User: The target is a GyrI-like domain-containing protein from Bacteroidota.

Target sequence: MANYKAVISENAEKPYAALRREVAQQEIPNEIPPLVDVLLNLLQEANIKPNGECFFRYISCSNDGQMVIEAGFPVEKVDLKSEIIQFGSFPEGKYLSVIHDGDYGNLIEAHKYLENYAKTNNLTLDESKTESGVVWGSRAEIYLTEPDLTPIEDWKTEVSFLLK

Starting binder sequence: MEIVDEFVKNVENEEDAKKAYSDLFDYLMENISDDDDDDDPFYTIIKLFAFFYYAYRLIKRKLQ

A model of the two together, with the target as the first chain:
């Protein structure tokens, strides 16, 4: 029996560096996963050190499946402008989150669990739904383990939603 | 995720990798469950992304 344990936390603003892309489903294999290494190389060249785990933040999804996604790493706040690197943050606020243990081929279950948890407990997700799609305040997957270096049964992935 | 291992096991170069990504994508689109009551395209993306992130990490290690 899968037992998710929802956590509600007050989080301080967490600065990050990311690469942002707009992609269709077909583009995901070639465009999104490599961004982690592209970003790491750019950060190394800029002498910026990650201080946390890599994440993928879902910014928006259109009704036809066009996605805006950021792939990133937490970093110390910098006052640098870049045409390539997005320096942003996970906003200060309340977050609803869960740790998904094991094979993240089932990560959709964590997303559905949190959505149902919010509905059942009268919590409002920070999201804007329109006739053209959805935009999230923060909806992210944080990969707490390295999947190519960790047995599947030991994988841990955090799914985190900003609340209003 | 065992299916990803099968698609990438014989990858030796970038051309093999591109074919493996394409083949995996076609396989998943044919075999990913459609018994979800939601027609939300976002859920389709969430299901797919995990497989390709794992595939990327495996292939990167093999080609290093």
């Amino acid at each position: 029996m899968a037992n998710y344990k929802a956590v509600i936390s007050e989080n301080a603003e967490k600065p990050y560096a990311a690469l942002r892309r707009e992609v269709a489903q077909q583009e995901i294999p070639n465009e999104i996963p490599p961004l982690v290494d592209v970003l790491l190389n750019l950060l190394q060249e800029a002498n910026i050190k990650p201080n946390g785990e890599c994440f993928f933040r879902y910014i928006s999804c259109s009704n036809d499946g066009q996605m805006v996604i950021e792939a990133g790493f937490p970093v110390e706040k910098v006052d640098l402008k870049s045409e390539i690197i997005q320096f942003g943050s996970f906003p200060e606020g309340k977050y609803l989150s869960v740790i998904h243990d094991g094979d993240y081929g089932n990560l959709i279950e964590a997303h559905k669990y949190l959505e149902n948890y919010a509905k059942t407990n009268n919590l409002t997700l920070d999201e804007s739904k329109t006739e053209s799609g959805v935009v999230w305040g923060s909806r992210a997957e944080i990969y707490l383990t390295e999947p190519d270096l960790t047995p599947i049964e030991d994988w841990k992935t955090e799914v985190s939603f900003l609340l209003k | 995720m065992e299916i990803v291992d099968e698609f990438v096991k014989n990858v030796e170069n970038e051309e093999d990798a591109k074919k493996a990504y394409s083949d995996l994508f076609d396989y998943l689109m044919e075999n990913i469950s459609d018994d979800d009551d939601d027609d939300d395209p976002f859920y389709t993306i969430i299901k797919l992304f995990a497989f390709f992130y794992y595939a990327y990490r495996l292939i990167k290690r093999k080609l290093q």

Advisor: None of the binders here has been made or tested, so all structures and binding effects are predictions.

User: For the first step, is the binder's Ile45 to Ser variant worth pursuing for binding?

Advisor: Yes, it is predicted to bind better and becomes the running best. Ile45 lies against the target's Gln25, Ile28 and Met67. Serine keeps the Met67 contact and hydrogen-bonds to Gln25, as does the backbone of the binder's Pro41. A small polar residue may suit the glutamine's amide better.

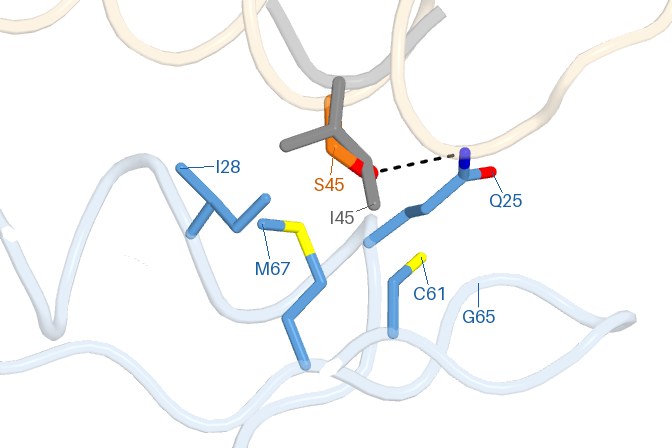
Ile45 to Ser, with the old side chain gray, the new one orange and target residues including Gln25, Ile28 and Met67 blue. Here and below, any dashes link polar atoms that lie close in one sampled model; a bond that most other predictions lack is treated as absent in the text.

User: Does Tyr53 to Val leave the binder's affinity intact?

Advisor: No, predicted affinity drops, so Tyr53 stays. Its ring touches the target's Pro33, Phe56, Tyr143 and Pro147, while valine reaches only Phe56. It is probably too short to span these rings.

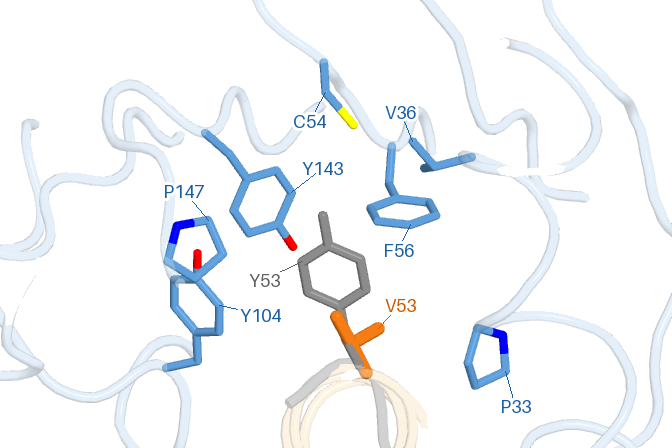
Tyr53 to Val, with the target's Pro33, Phe56, Tyr143 and Pro147.

User: Tyr43 to Lys: good idea or bad idea for binding?

Advisor: Neither, really. Predicted binding holds steady, and Tyr43 stays. Both side chains rest on the target's Ile108 and Lys112. Lysine trades a hydrogen bond to Glu115 for a salt bridge, with no evident gain.

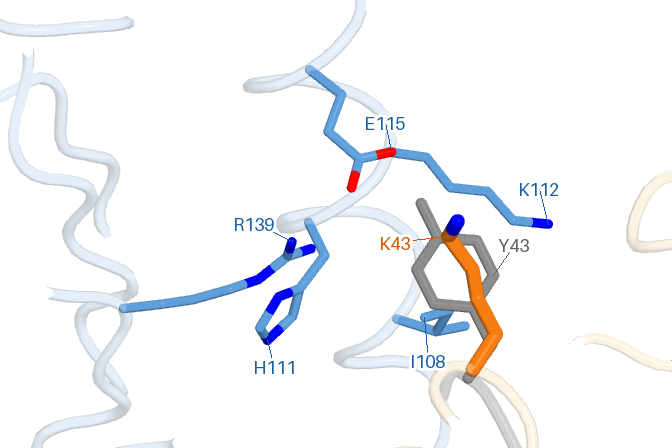
Tyr43 to Lys, with the target's Ile108, Lys112 and Glu115.

User: Can Tyr56 to Ile be regarded as beneficial for engaging the target?

Advisor: No, it is predicted to be detrimental and is dropped. The binder's Tyr56 covers the target's Pro33, Pro34 and Asp37, hydrogen-bonding to the aspartate. Isoleucine retains only Pro33, suggesting that the ring's reach, its hydroxyl or both matter.

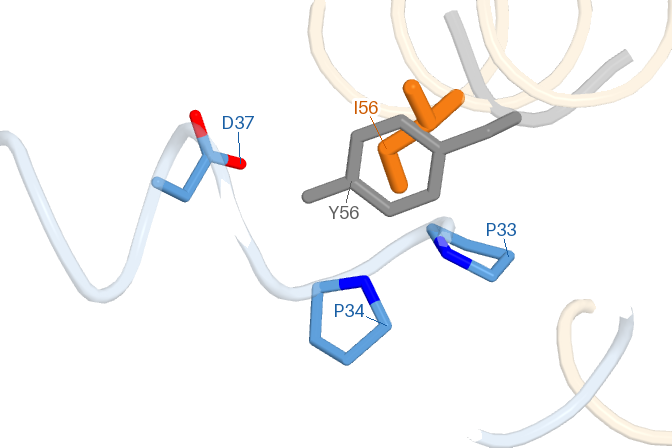
Tyr56 to Ile, with the target's Pro33, Pro34 and Asp37.

User: Does Tyr54 to Met improve binding, or is it a liability?

Advisor: Neither; it is computed to be neutral, so Tyr54 stays. Tyrosine meets the target's Pro147 and Trp155, whereas methionine meets Asp103, Tyr104 and Trp155. The binder's Met1 loses contacts with those same three residues, so the changes may cancel.

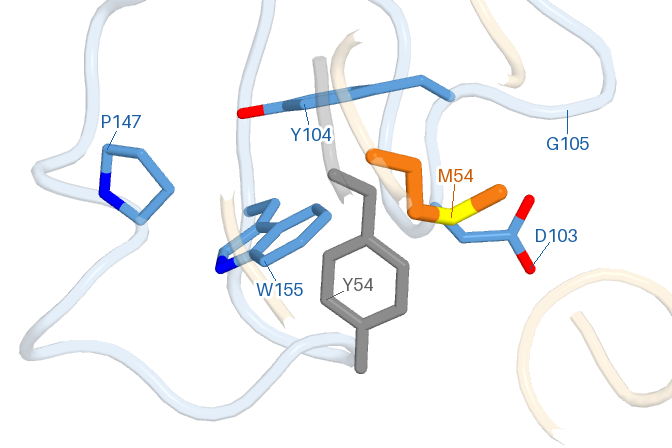
Tyr54 to Met, with the target's Asp103, Tyr104, Pro147 and Trp155.

User: Is the Tyr43 to Phe variant worth pursuing?

Advisor: Not for binding, which is predicted to match the running best. Phenylalanine still lies against the target's Ile108 and Lys112 but has no hydroxyl for Glu115. That hydrogen bond appears dispensable.

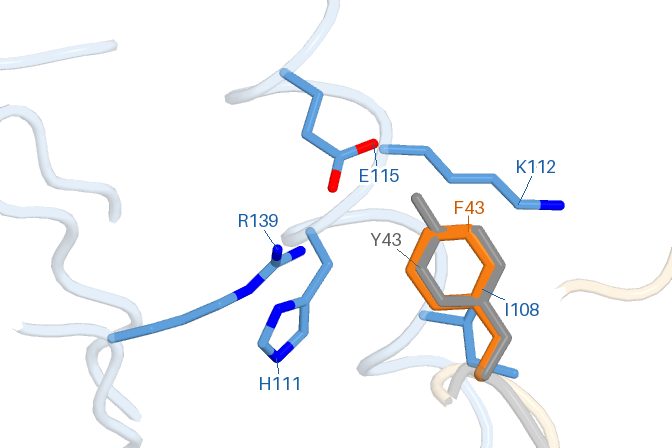
Tyr43 to Phe, with the target's Ile108, Lys112 and Glu115.

User: Do Asp38 to Glu and Arg57 to Lys together leave affinity intact?

Advisor: Yes, modelled affinity is intact, and neither mutation is adopted. In a binder loop, Glu38 loses the aspartate's salt bridge to the target's Lys112. Lys57 still pairs with the target's Glu146 but gives up the bridge to Asp148 and the contact with Pro147. Neither lost bridge seems essential.

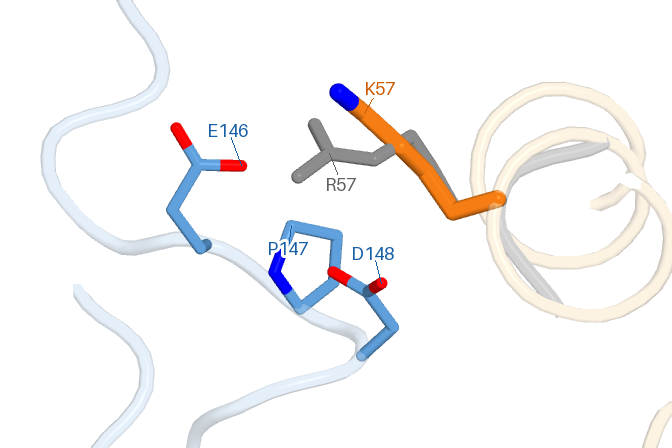
Arg57 to Lys, with the target's Glu146, Pro147 and Asp148.

User: Is Leu48 to Thr a good idea or a bad one?

Advisor: A bad one; predicted binding drops, and Leu48 stays. Leucine leans on the target's Gln25, while the shorter threonine finds no lasting contact. The binder also loses Pro41's hydrogen bond to Gln25 and the contacts of Tyr21 and Phe25 with the target's Pro29. Leucine may help seat this edge of the interface.

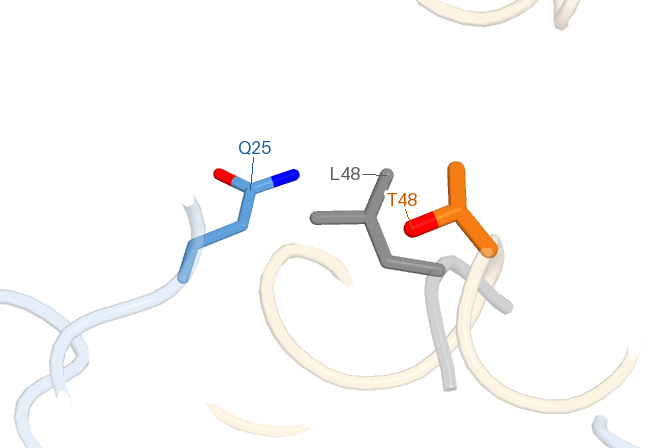
Leu48 to Thr, with the target's Gln25.

User: Can Phe42 to Tyr be considered beneficial?

Advisor: No, it is predicted to be inconsequential and is set aside. Phe42 sits among the target's Tyr58, Cys61, Met67, His111, Trp136 and Arg139. Tyrosine adds hydrogen bonds to His111 and Arg139, but the Cys61 contact and Ser45's bond to the target's Gln25 disappear, perhaps offsetting them.

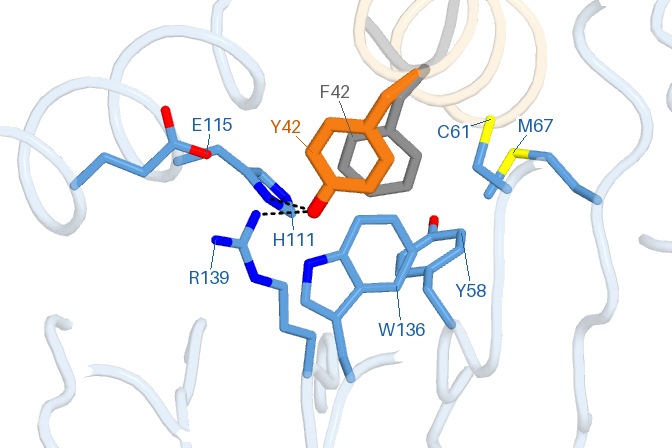
Phe42 to Tyr, with the target's Tyr58, His111, Trp136 and Arg139.

User: Is Ile46 to Lys an improvement or a liability?

Advisor: Neither; the prediction is neutral, so Ile46 stays. Isoleucine touches the target's Tyr58 and His111. Lysine keeps Tyr58, exchanges His111 for Leu107 and Ile108, and forms a salt bridge with Glu141. The cost of drawing a charge away from water may absorb the gain.

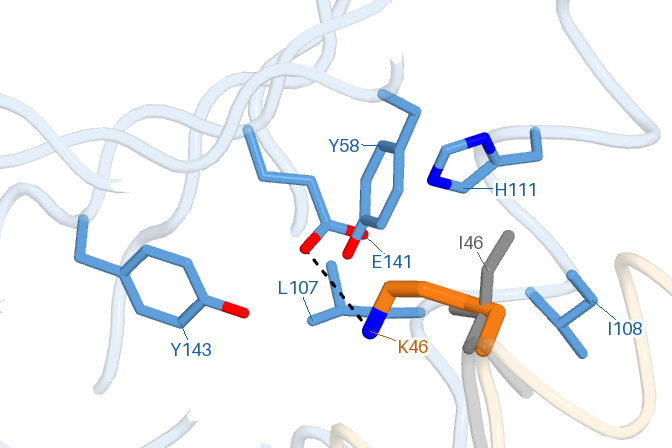
Ile46 to Lys, with the target's Tyr58, Leu107, Ile108 and Glu141.

User: Is Ile46 to Thr worth pursuing?

Advisor: Not for binding, which is expected to be unchanged. Threonine loses the target's His111 and retains Tyr58, the one contact that all three side chains share. The position looks tolerant.

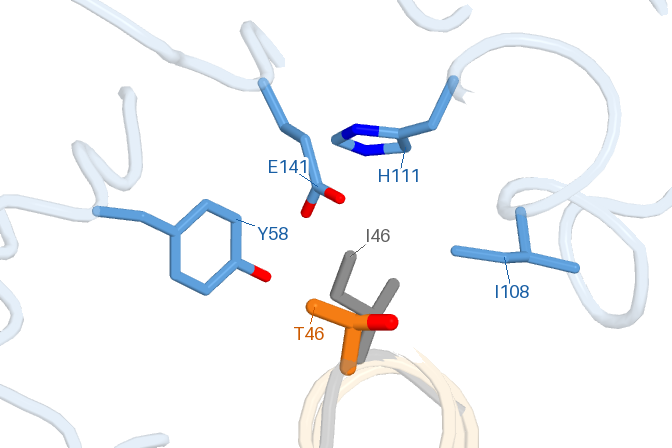
Ile46 to Thr, with the target's Tyr58 and His111.

User: Does Arg57 to Thr leave affinity intact?

Advisor: Yes, predicted affinity is intact, and Arg57 stays. Threonine touches only the target's Pro147, giving up the salt bridges to both Glu146 and Asp148. Water may compete for these charges, leaving the pairs worth little.

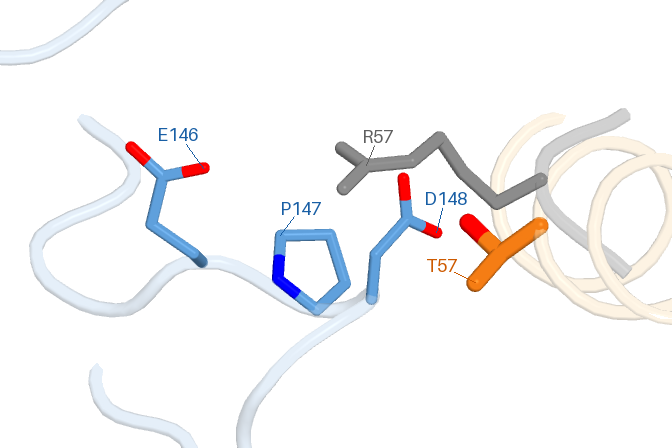
Arg57 to Thr, with the target's Glu146, Pro147 and Asp148.

User: Ala50 to Gly: good or bad for binding?

Advisor: Neither. Modelled binding holds steady, and Ala50 stays. Alanine rests on the target's Tyr104, while glycine only grazes Tyr104 and Tyr143. The binder's Tyr53 now reaches Tyr104, which may compensate for the missing methyl.

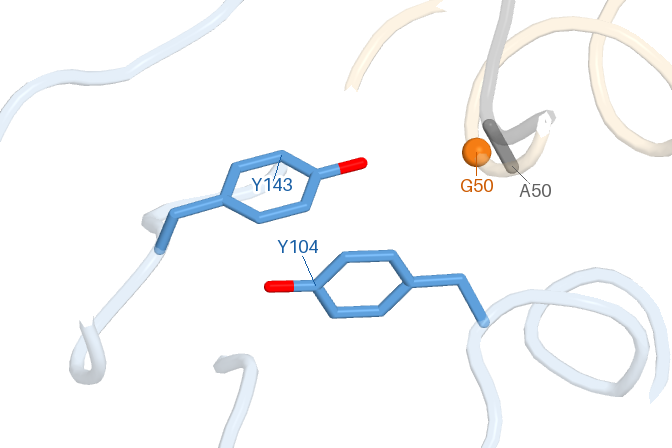
Ala50 to Gly, with the target's Tyr104 and Tyr143.

User: Can Ala50 to Pro with Arg61 to Glu be regarded as beneficial?

Advisor: No, the pair is predicted to be inconsequential and is left behind. Proline keeps the target's Tyr104 and adds Leu107. The binder's Glu61 loses arginine's contact with the target's Leu149 and puts a like charge beside its former salt-bridge partner, Asp148. Charge repulsion and proline within a helix usually carry a cost, and the contacts don't explain why none shows.

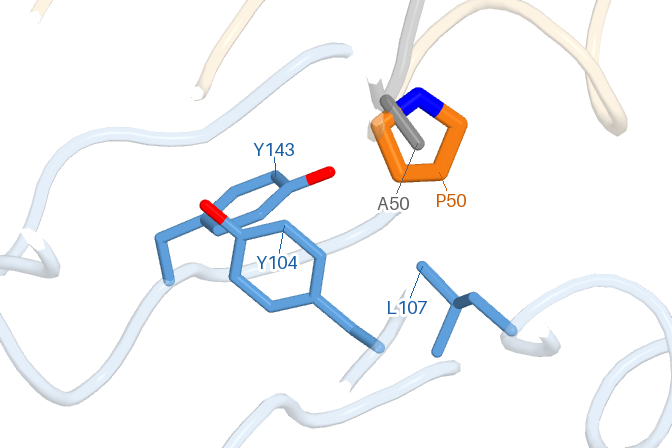
Ala50 to Pro, with the target's Tyr104, Leu107 and Tyr143.

User: Do Phe42 to Leu and Thr44 to Val together improve binding, or are they a liability?

Advisor: They improve predicted binding, and both join Ser45 in the running best. Leu42 holds the target's Tyr58, Trp136 and Arg139 while releasing Cys61, Met67 and His111. Val44 settles against the target's Gln25, which threonine only brushes, although Ser45's hydrogen bond there lapses. A less bulky residue at 42 or a more hydrophobic one at 44 could help, but this step cannot separate them.

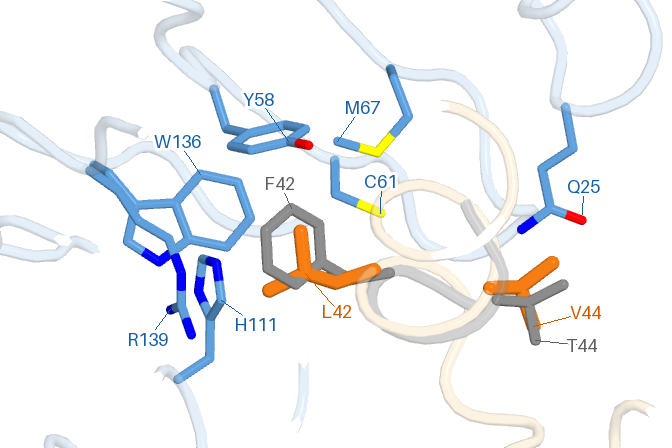
Phe42 to Leu and Thr44 to Val, with the target's Gln25, Tyr58, Trp136 and Arg139.

User: On that design, is Tyr43 to Gln worth pursuing?

Advisor: Not for binding; the prediction is unchanged, so Tyr43 stays. Glutamine loses the target's Lys112 and Glu115 and keeps Ile108. Every residue tried here touches Ile108, which may be all this position needs.

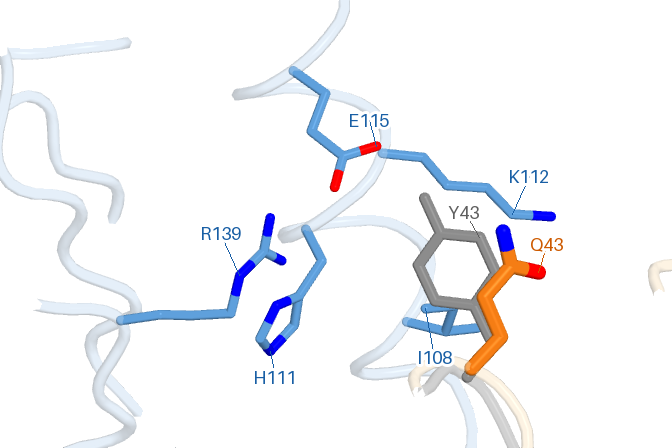
Tyr43 to Gln, with the target's Ile108, Lys112 and Glu115.

User: Does Phe49 to Ile leave affinity intact?

Advisor: No, predicted affinity actually increases, making this the running best. Both side chains contact the target's Ile32 and Phe56, but isoleucine exchanges Pro33 and Tyr143 for Tyr58 and Ile69 on the target's strands. Its branched shape may fit that hydrophobic surface better than a flat ring.

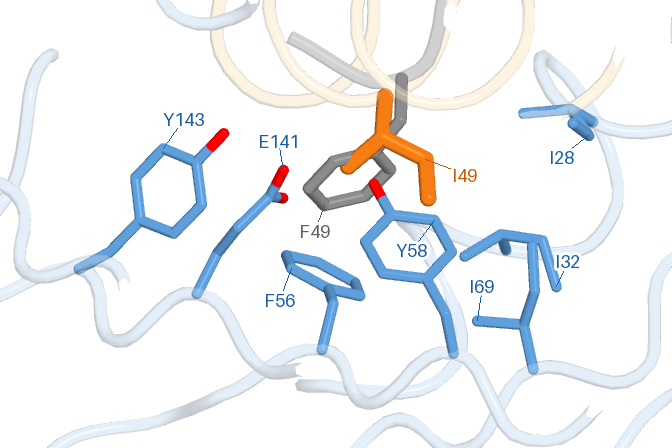
Phe49 to Ile, with the target's Ile32, Phe56, Tyr58 and Ile69.

User: Which design is best overall?

Advisor: The one combining Phe42 to Leu, Thr44 to Val, Ile45 to Ser and Phe49 to Ile. It is predicted to bind far better than the start, with a confidently modelled interface in which Ser45 again hydrogen-bonds to the target's Gln25.

Final binder sequence: MEIVDEFVKNVENEEDAKKAYSDLFDYLMENISDDDDDDDPLYVSIKLIAFFYYAYRLIKRKLQ

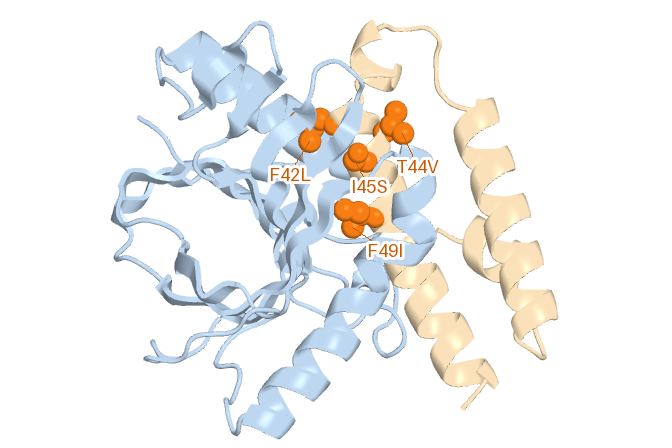
The final complex, with the target pale blue, the binder pale orange and the side chains that differ from the start as orange spheres.

User: What does this target want from a binder?

Advisor: The predictions favor an interface carried by the binder's third helix, with large side chains at the tyrosine sites. Tyr53 spans the target's Pro33, Phe56, Tyr143 and Pro147, and Tyr56 covers its two adjacent prolines while bonding to Asp37. At binder position 49, they favor branched, hydrophobic isoleucine against the target's Ile32, Phe56, Tyr58 and Ile69.

Around the target's Gln25, they favor a small polar serine at 45 and leucine at 48. Val44 also sits there, but is supported only together with Leu42, which faces the target's Tyr58, Trp136 and Arg139.

Binder positions 43, 46, 50, 54 and 57 tolerate the substitutions tried, and new salt bridges from 43 or 46 bring no predicted gain. What the predictions advise against is shortening Leu48, Tyr53 or Tyr56 to a beta-branched residue that no longer reaches as much of the target.